# Fitting a minibinder to an S-layer homology domain protein

A phenylalanine on a short helix stood out at this site, with four side chains of the starting binder gathered around its ring. It belonged to the target, an S-layer homology domain-containing protein from Eubacteriales, and the binder was a 67-residue miniprotein.

Target sequence: TPLTREMLAVILWNLEGNPTPNDVTPFLDVTSDKYYANAIAWANENGIVAGYGDTFGVGDSITREQFAVMLYNYAQYQGYDVSVGEDTNILSYTDAFDISNYAYPAMQWACGAGIMSGNDDGTLNPQGKATRAEAATMLMNFCENIVKK

Starting binder: SLADEIMEEFLELMKFMPKVKRGLKEFGALYALVYRFVAHKFRKRGIDDPEELERVTLEIAERLKAQ

In silico complex, binder last:
Amino acid sequence: TPLTREMLAVILWNLEGNPTPNDVTPFLDVTSDKYYANAIAWANENGIVAGYGDTFGVGDSITREQFAVMLYNYAQYQGYDVSVGEDTNILSYTDAFDISNYAYPAMQWACGAGIMSGNDDGTLNPQGKATRAEAATMLMNFCENIVKK
Amino acid sequence: SLADEIMEEFLELMKFMPKVKRGLKEFGALYALVYRFVAHKFRKRGIDDPEELERVTLEIAERLKAQ
Repeated sequence: TPLTREMLAVILWNLEGNPTPNDVTPFLDVTSDKYYANAIAWANENGIVAGYGDTFGVGDSITREQFAVMLYNYAQYQGYDVSVGEDTNILSYTDAFDISNYAYPAMQWACGAGIMSGNDDGTLNPQGKATRAEAATMLMNFCENIVKK
Repeated sequence: SLADEIMEEFLELMKFMPKVKRGLKEFGALYALVYRFVAHKFRKRGIDDPEELERVTLEIAERLKAQ
């Protein structure tokens, strides 16, 4: 089962200790009575997540690059050192130019920090949906390599 | 021009990867990366013209090296 965008926001919100957001989000597909509303509001106001203009994308399967971006932004929010990405060259992967421009720092960091690895066929599959198993592995690596160091 | 457009797109990408940009001092490495980028942009635009691919790649790589 694919992980959704709001599920990752909730996971990070729980990891942070469930901080109360300062305001509700302007996203049309997020209402205040939903279980993810506080998580999305918190993540958005702190720059951890951005939507697709007027919507967050509730229910959308998260892509691998979106996953990397959300973790990268969370790491920066926490003040964790993300500089390993600056020395990591991912352009040897055959589909590297399929990465959205804004996502390159996050993808480089995720690969360099051992959070994400390429596929056996030499691809990163940045637009591919993260399965729940892949997401669990990437979150475990994030916690072990970045949060707990 | 097409070369101008693709060069601007390449420079936008390199803003997100400043150490990669700094590491491309050797012209062969620069040409190889630019070639892959131009080929990608040609595929997205539906252009299948190997001579134009080489010409645009060389133009962009030379202009970038001169910077």

The complexes were computer models, and every binding outcome was predicted from them rather than measured.

That ring, target Phe97, was surrounded by binder Leu13, Arg36, Phe37 and His40. Arg36 also hydrogen-bonded to the backbone of target Leu91 and Tyr93. Further along, binder Phe16 and Met17 lay against the target helix carrying Tyr104, and Lys19 formed a salt bridge with target Asp87. All mutations below were in the binder, each set made on the current lead.

## The Tyr104 helix and Asp87

F16Y+F27Y+V34I left predicted binding about the same and was not kept. Phe16, in helix 1, had rested against target Asn101, Tyr102 and Pro105, while the two helix 3 positions had no consistent partner. The mutant could not be placed reliably, so the fit of the added hydroxyls remained unclear.

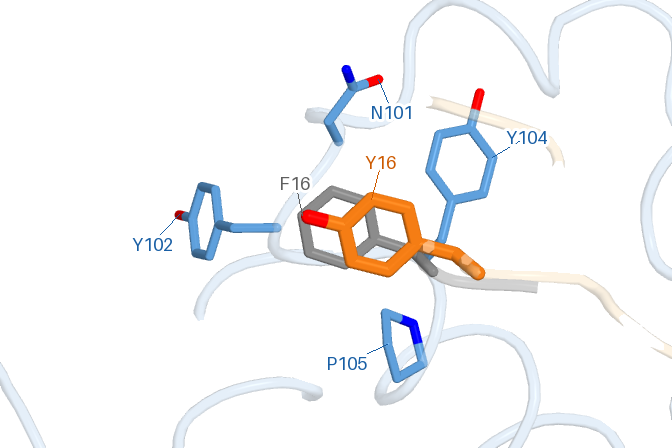
F16Y near target Asn101, Tyr102, Tyr104 and Pro105, with the old side chain gray, the new one orange and target residues blue. Here and below, any dashes link polar atoms that lie close in one sampled model; the text counts only contacts that most of the models share.

M17F+K41R was predicted to strengthen binding and became the current lead. In the loop after helix 1, Phe17 kept methionine's contacts with target Leu91, Tyr104 and Gln108 and added Ile90, plausibly because a broad ring covered this largely hydrophobic patch more fully. Arg41, in helix 3, just grazed target Phe97, and binder His40 gained a hydrogen bond to target Asp98. Either mutation could have contributed.

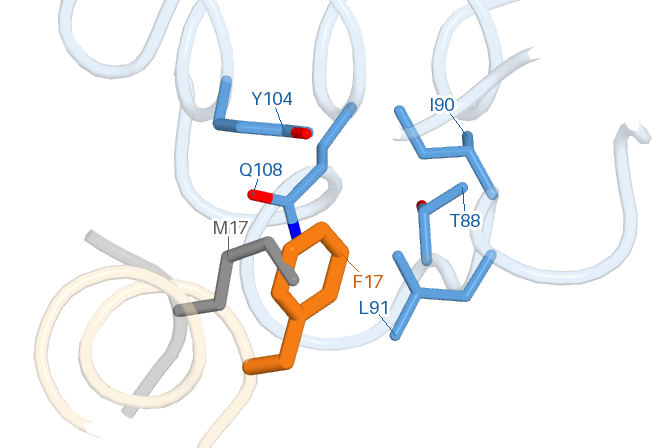
M17F with target Ile90, Leu91, Tyr104 and Gln108.

F17W+K19Y+L33I was a far poorer predicted binder, with no dependable pose. Tryptophan may have been too large for the patch Phe17 filled, and tyrosine at 19, in helix 2, could not supply the charge that paired with target Asp87. Leu33, in helix 3, had only brushed target Phe97.

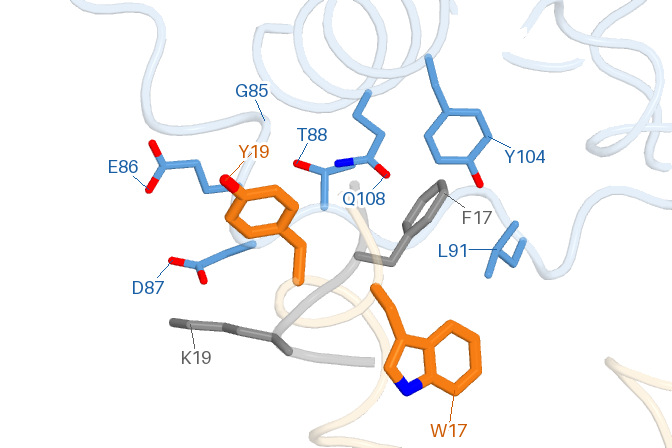
F17W and K19Y with target Asp87, Leu91, Tyr104 and Gln108.

## Around Phe97

For K19L+H40M, the predicted effect was negative. Leucine could not form the salt bridge, and methionine was a poor substitute for helix 3's His40, which had hydrogen-bonded to target Asp98 and the Phe97 backbone. The binding mode became uncertain, perhaps because polar anchors were removed at both ends of the site.

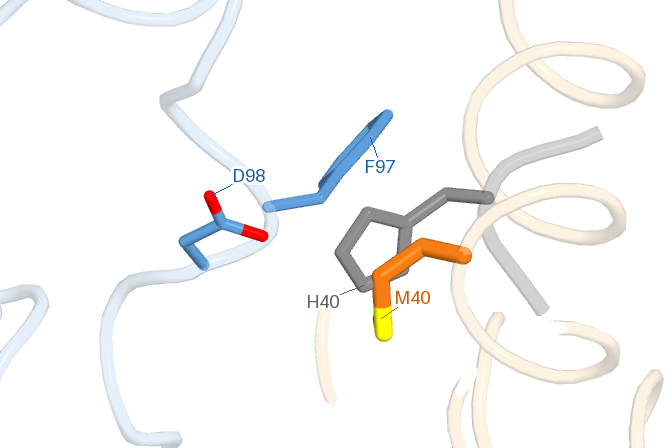
H40M beside target Phe97 and Asp98.

L13K+F37R+R41I was expected to be a much weaker binder and found no convincing position. Leu13 in helix 1 and Phe37 in helix 3 had both enclosed target Phe97, with Leu13 also reaching Tyr104. Two charges in that greasy environment were probably costly, although the loss of Arg41's light contact could not be assessed separately.

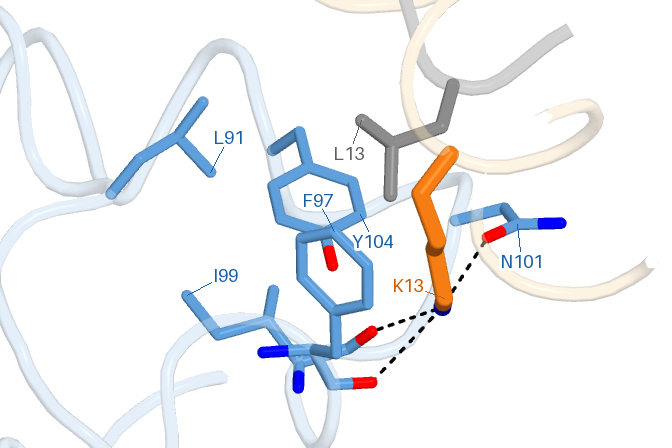
L13K among target Leu91, Phe97, Asn101 and Tyr104.

V20Y+H40N was a better predicted binder and took over as the current lead. Tyr20, in helix 2, met the same target residues as valine, Asn89 and Leu91, with a larger surface to offer. Asn40 gave up histidine's backbone hydrogen bond but still touched target Phe97 and bonded to Asp98, so a compact amide seemed sufficient there. Binder Leu33 also settled against Phe97.

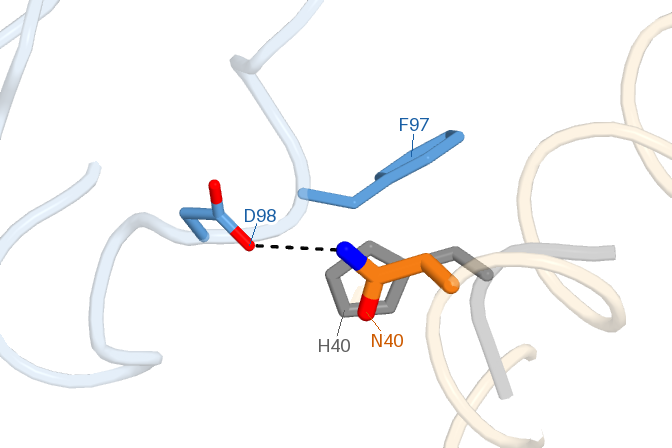
H40N beside target Phe97 and Asp98.

## The Ile90–Leu91 loop and the Tyr104 face

F17M+F37L was predicted to weaken binding. Met17 held target Leu91 and Gln108 but let go of Ile90 and Tyr104, and binder Phe16 lost target Asn101. Leu37 still reached target Phe97. New contacts from binder Leu13 and Lys19 apparently did not compensate for giving up two aromatic rings.

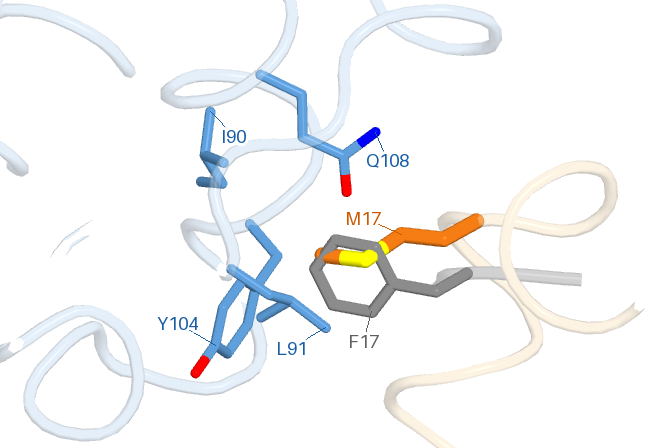
F17M with target Ile90, Leu91, Tyr104 and Gln108.

The predicted effect of L13N+K21Y+E52L was positive, and this mutant became the current lead. Asn13 stayed against target Tyr104 and added hydrogen bonds to it and to Asn101. It left target Phe97, which binder Met14 now touched, while Arg41 lost a hydrogen bond it had acquired to that residue's backbone. A small neutral amide appeared to suit this partly polar spot. Positions 21 and 52, in helices 2 and 4, had no lasting target contact, though indirect contributions remained possible.

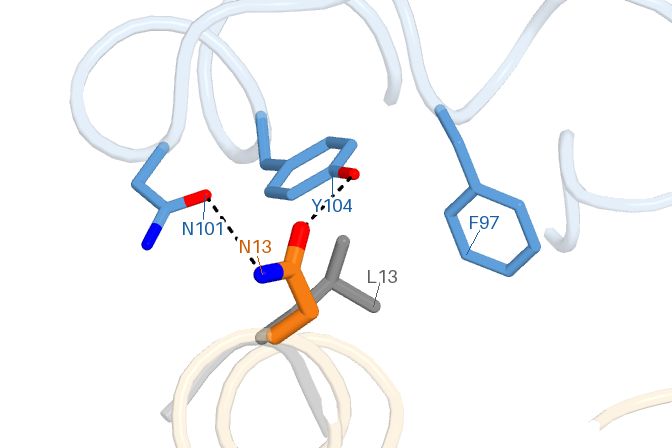
L13N with target Phe97, Asn101 and Tyr104.

F17M+K19D was predicted to weaken binding sharply, and its placement was unresolved. Besides removing the ring at 17, it replaced the salt-bridging lysine with an acid, likely to repel target Asp87. The earlier Met17 mutant had kept its pose, which cast suspicion on the charge reversal, although the backgrounds differed.

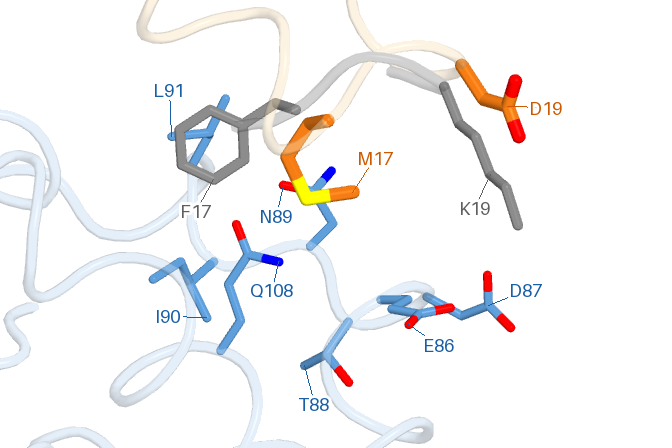
F17M and K19D with target Asp87, Ile90, Leu91 and Gln108.

## The binder's outer surface and the main contact face

M7K+E26D+K65Y was a poorer predicted binder. These positions, in helix 1, a loop and helix 4, did not engage the target before or after. Binder Asn13 lost its bond to target Asn101 and Tyr20 lost Asn89, while Asn13 gained contact with target Phe97 and Arg41 regained its backbone bond. Any effect was presumably indirect.

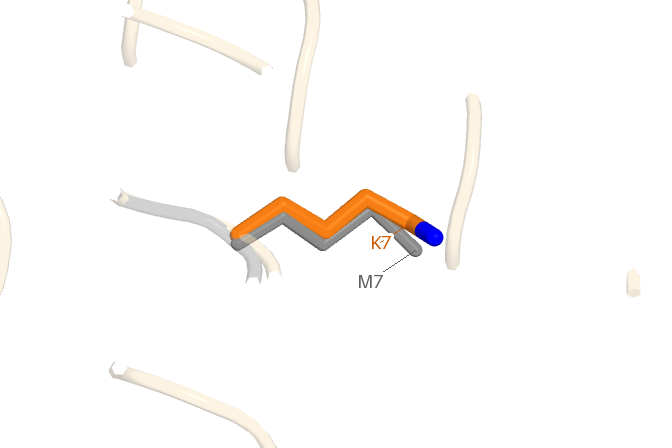
M7K, with no target residue close enough to draw.

Y31K+E62K made no real difference to predicted binding and was set aside. Both sites, in helices 3 and 4, stayed clear of the target, although binder Asn13 and Arg41 picked up the same Phe97 interactions again.

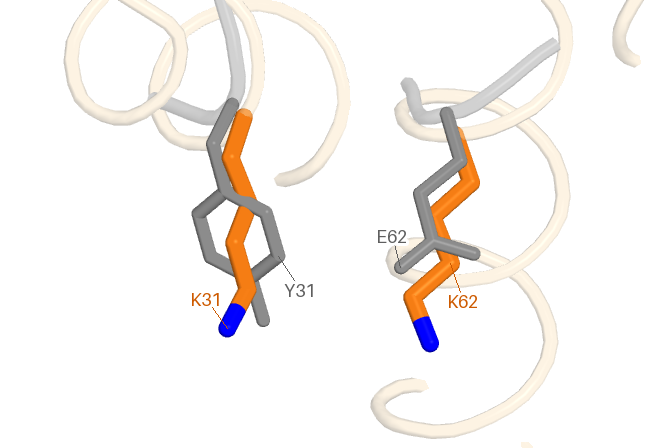
Y31K and E62K, with no target residue close enough to draw.

F17K+R36L was expected to be a weaker binder. The modeled pose changed: Lys17 now lay by target Tyr35, and Leu36 against target Leu15, Phe142, Cys143 and Val147. Lysine was probably ill suited to Phe17's hydrophobic patch, and leucine could not reproduce the hydrogen bonds from Arg36, in helix 3, to the target loop's backbone.

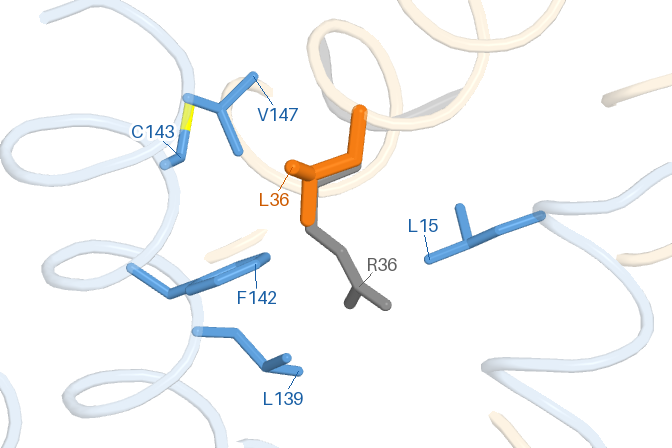
R36L near target Leu15, Phe142, Cys143 and Val147, with the old binder laid onto the new pose.

With E62K+K65Y, predicted binding was essentially unchanged, and the current lead stood. Neither helix 4 position had a regular target partner in either form.

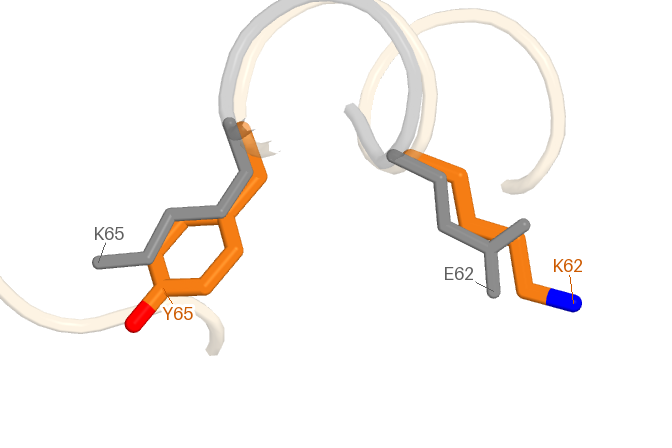
E62K and K65Y, with no target residue close enough to draw.

The predicted effect of F16W+R36E+F37L was strongly negative, and no trustworthy complex emerged. Phe16 had been lying against target Asn101, Tyr104 and Pro105, where tryptophan may have been too bulky. Glutamate could not donate Arg36's hydrogen bonds, and leucine offered target Phe97 less surface than Phe37 had.

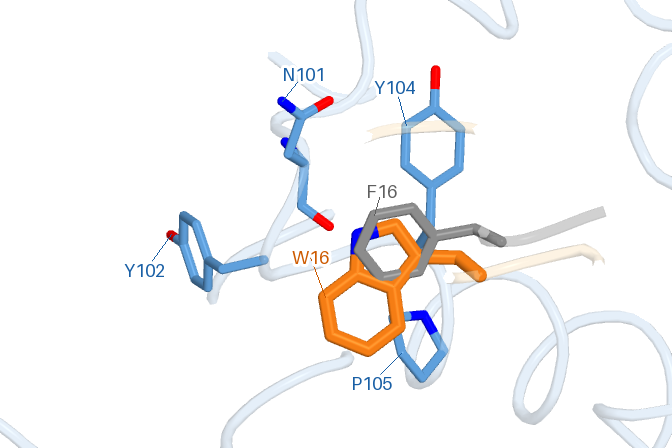
F16W with target Asn101, Tyr102, Tyr104 and Pro105.

M7K+Y31K+E62K was expected to be a stronger binder and was adopted as the current lead. None of the three lysines made a persistent target contact. Binder Arg41 bonded to the target Phe97 backbone, but it had also done so in mutants that brought no gain, so the contacts did not explain this result. Since Y31K+E62K had been neutral, M7K seemed to help in this combination, though it had also been part of a poorer mutant.

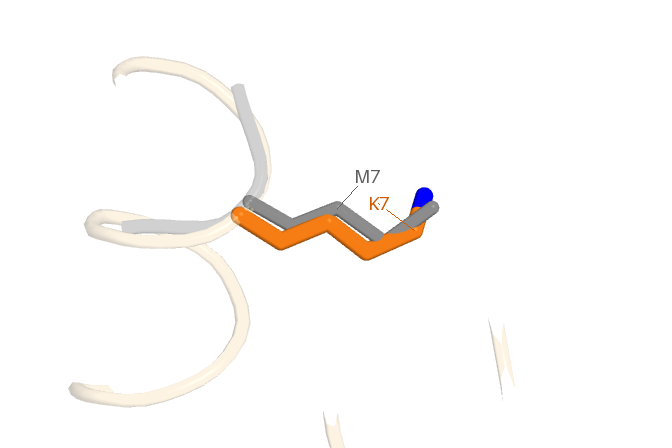
M7K, with no target residue close enough to draw.

F16Q+Y20L+R41Q was a much poorer predicted binder. It removed the rings that lay against the target's Tyr104 helix and Leu91, along with Arg41's backbone bond, and the binder shifted to another surface. Leu20 met target Leu139, Met140 and Cys143, Gln16 skimmed Lys148, and Gln41 had no stable partner. The combined losses probably left too little to hold the original site.

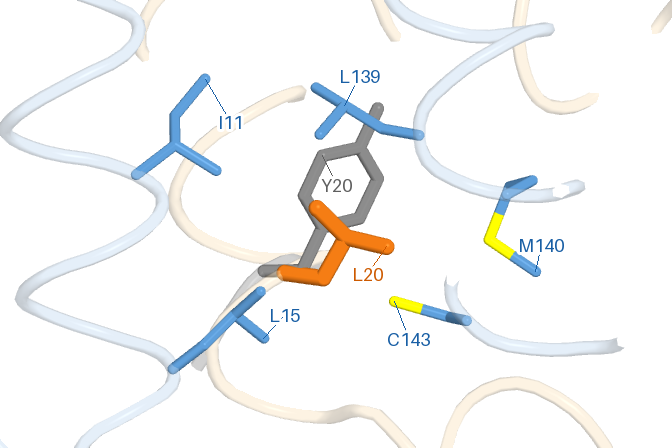
Y20L near target Leu139, Met140 and Cys143, with the old binder laid onto the new pose.

## The assembled interface

The best design was the M7K+Y31K+E62K mutant, which also carried M17F+K41R, V20Y+H40N and L13N+K21Y+E52L. It was a far better predicted binder than the start, with a confidently modeled interface.

Final binder: SLADEIKEEFLENMKFFPKYYRGLKEFGALKALVYRFVANRFRKRGIDDPELLERVTLEIAKRLKAQ

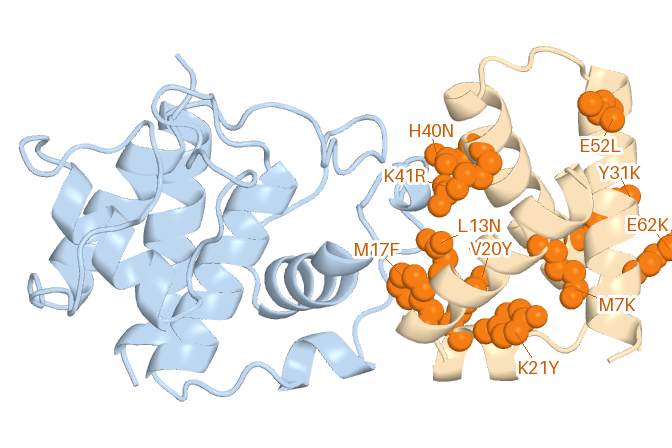
The whole final complex, with the target pale blue, the binder pale orange and side chains that differ from the start as orange spheres.

The predictions favored enclosing target Phe97 with hydrophobic side chains, here binder Met14, Leu33 and Phe37. Beside them, they favored phenylalanines at binder 16 and 17 for the Tyr104 helix and the Ile90–Leu91 loop, and tyrosine at 20 against target Leu91.

The favored polar partners were binder Asn13 for target Asn101 and Tyr104, Asn40 for Asp98, and Lys19 for Asp87. Binder Arg36 bonded to the backbone of target Leu91 and Tyr93, while Arg41 and Lys44 bonded to that of Phe97.

Because mutations came in groups, these preferences were inferences. The predictions argued against charges at binder 13, 17 and 37, tryptophan at 16 or 17, giving up the ring at 17 or 37, and replacing Lys19 or Arg36.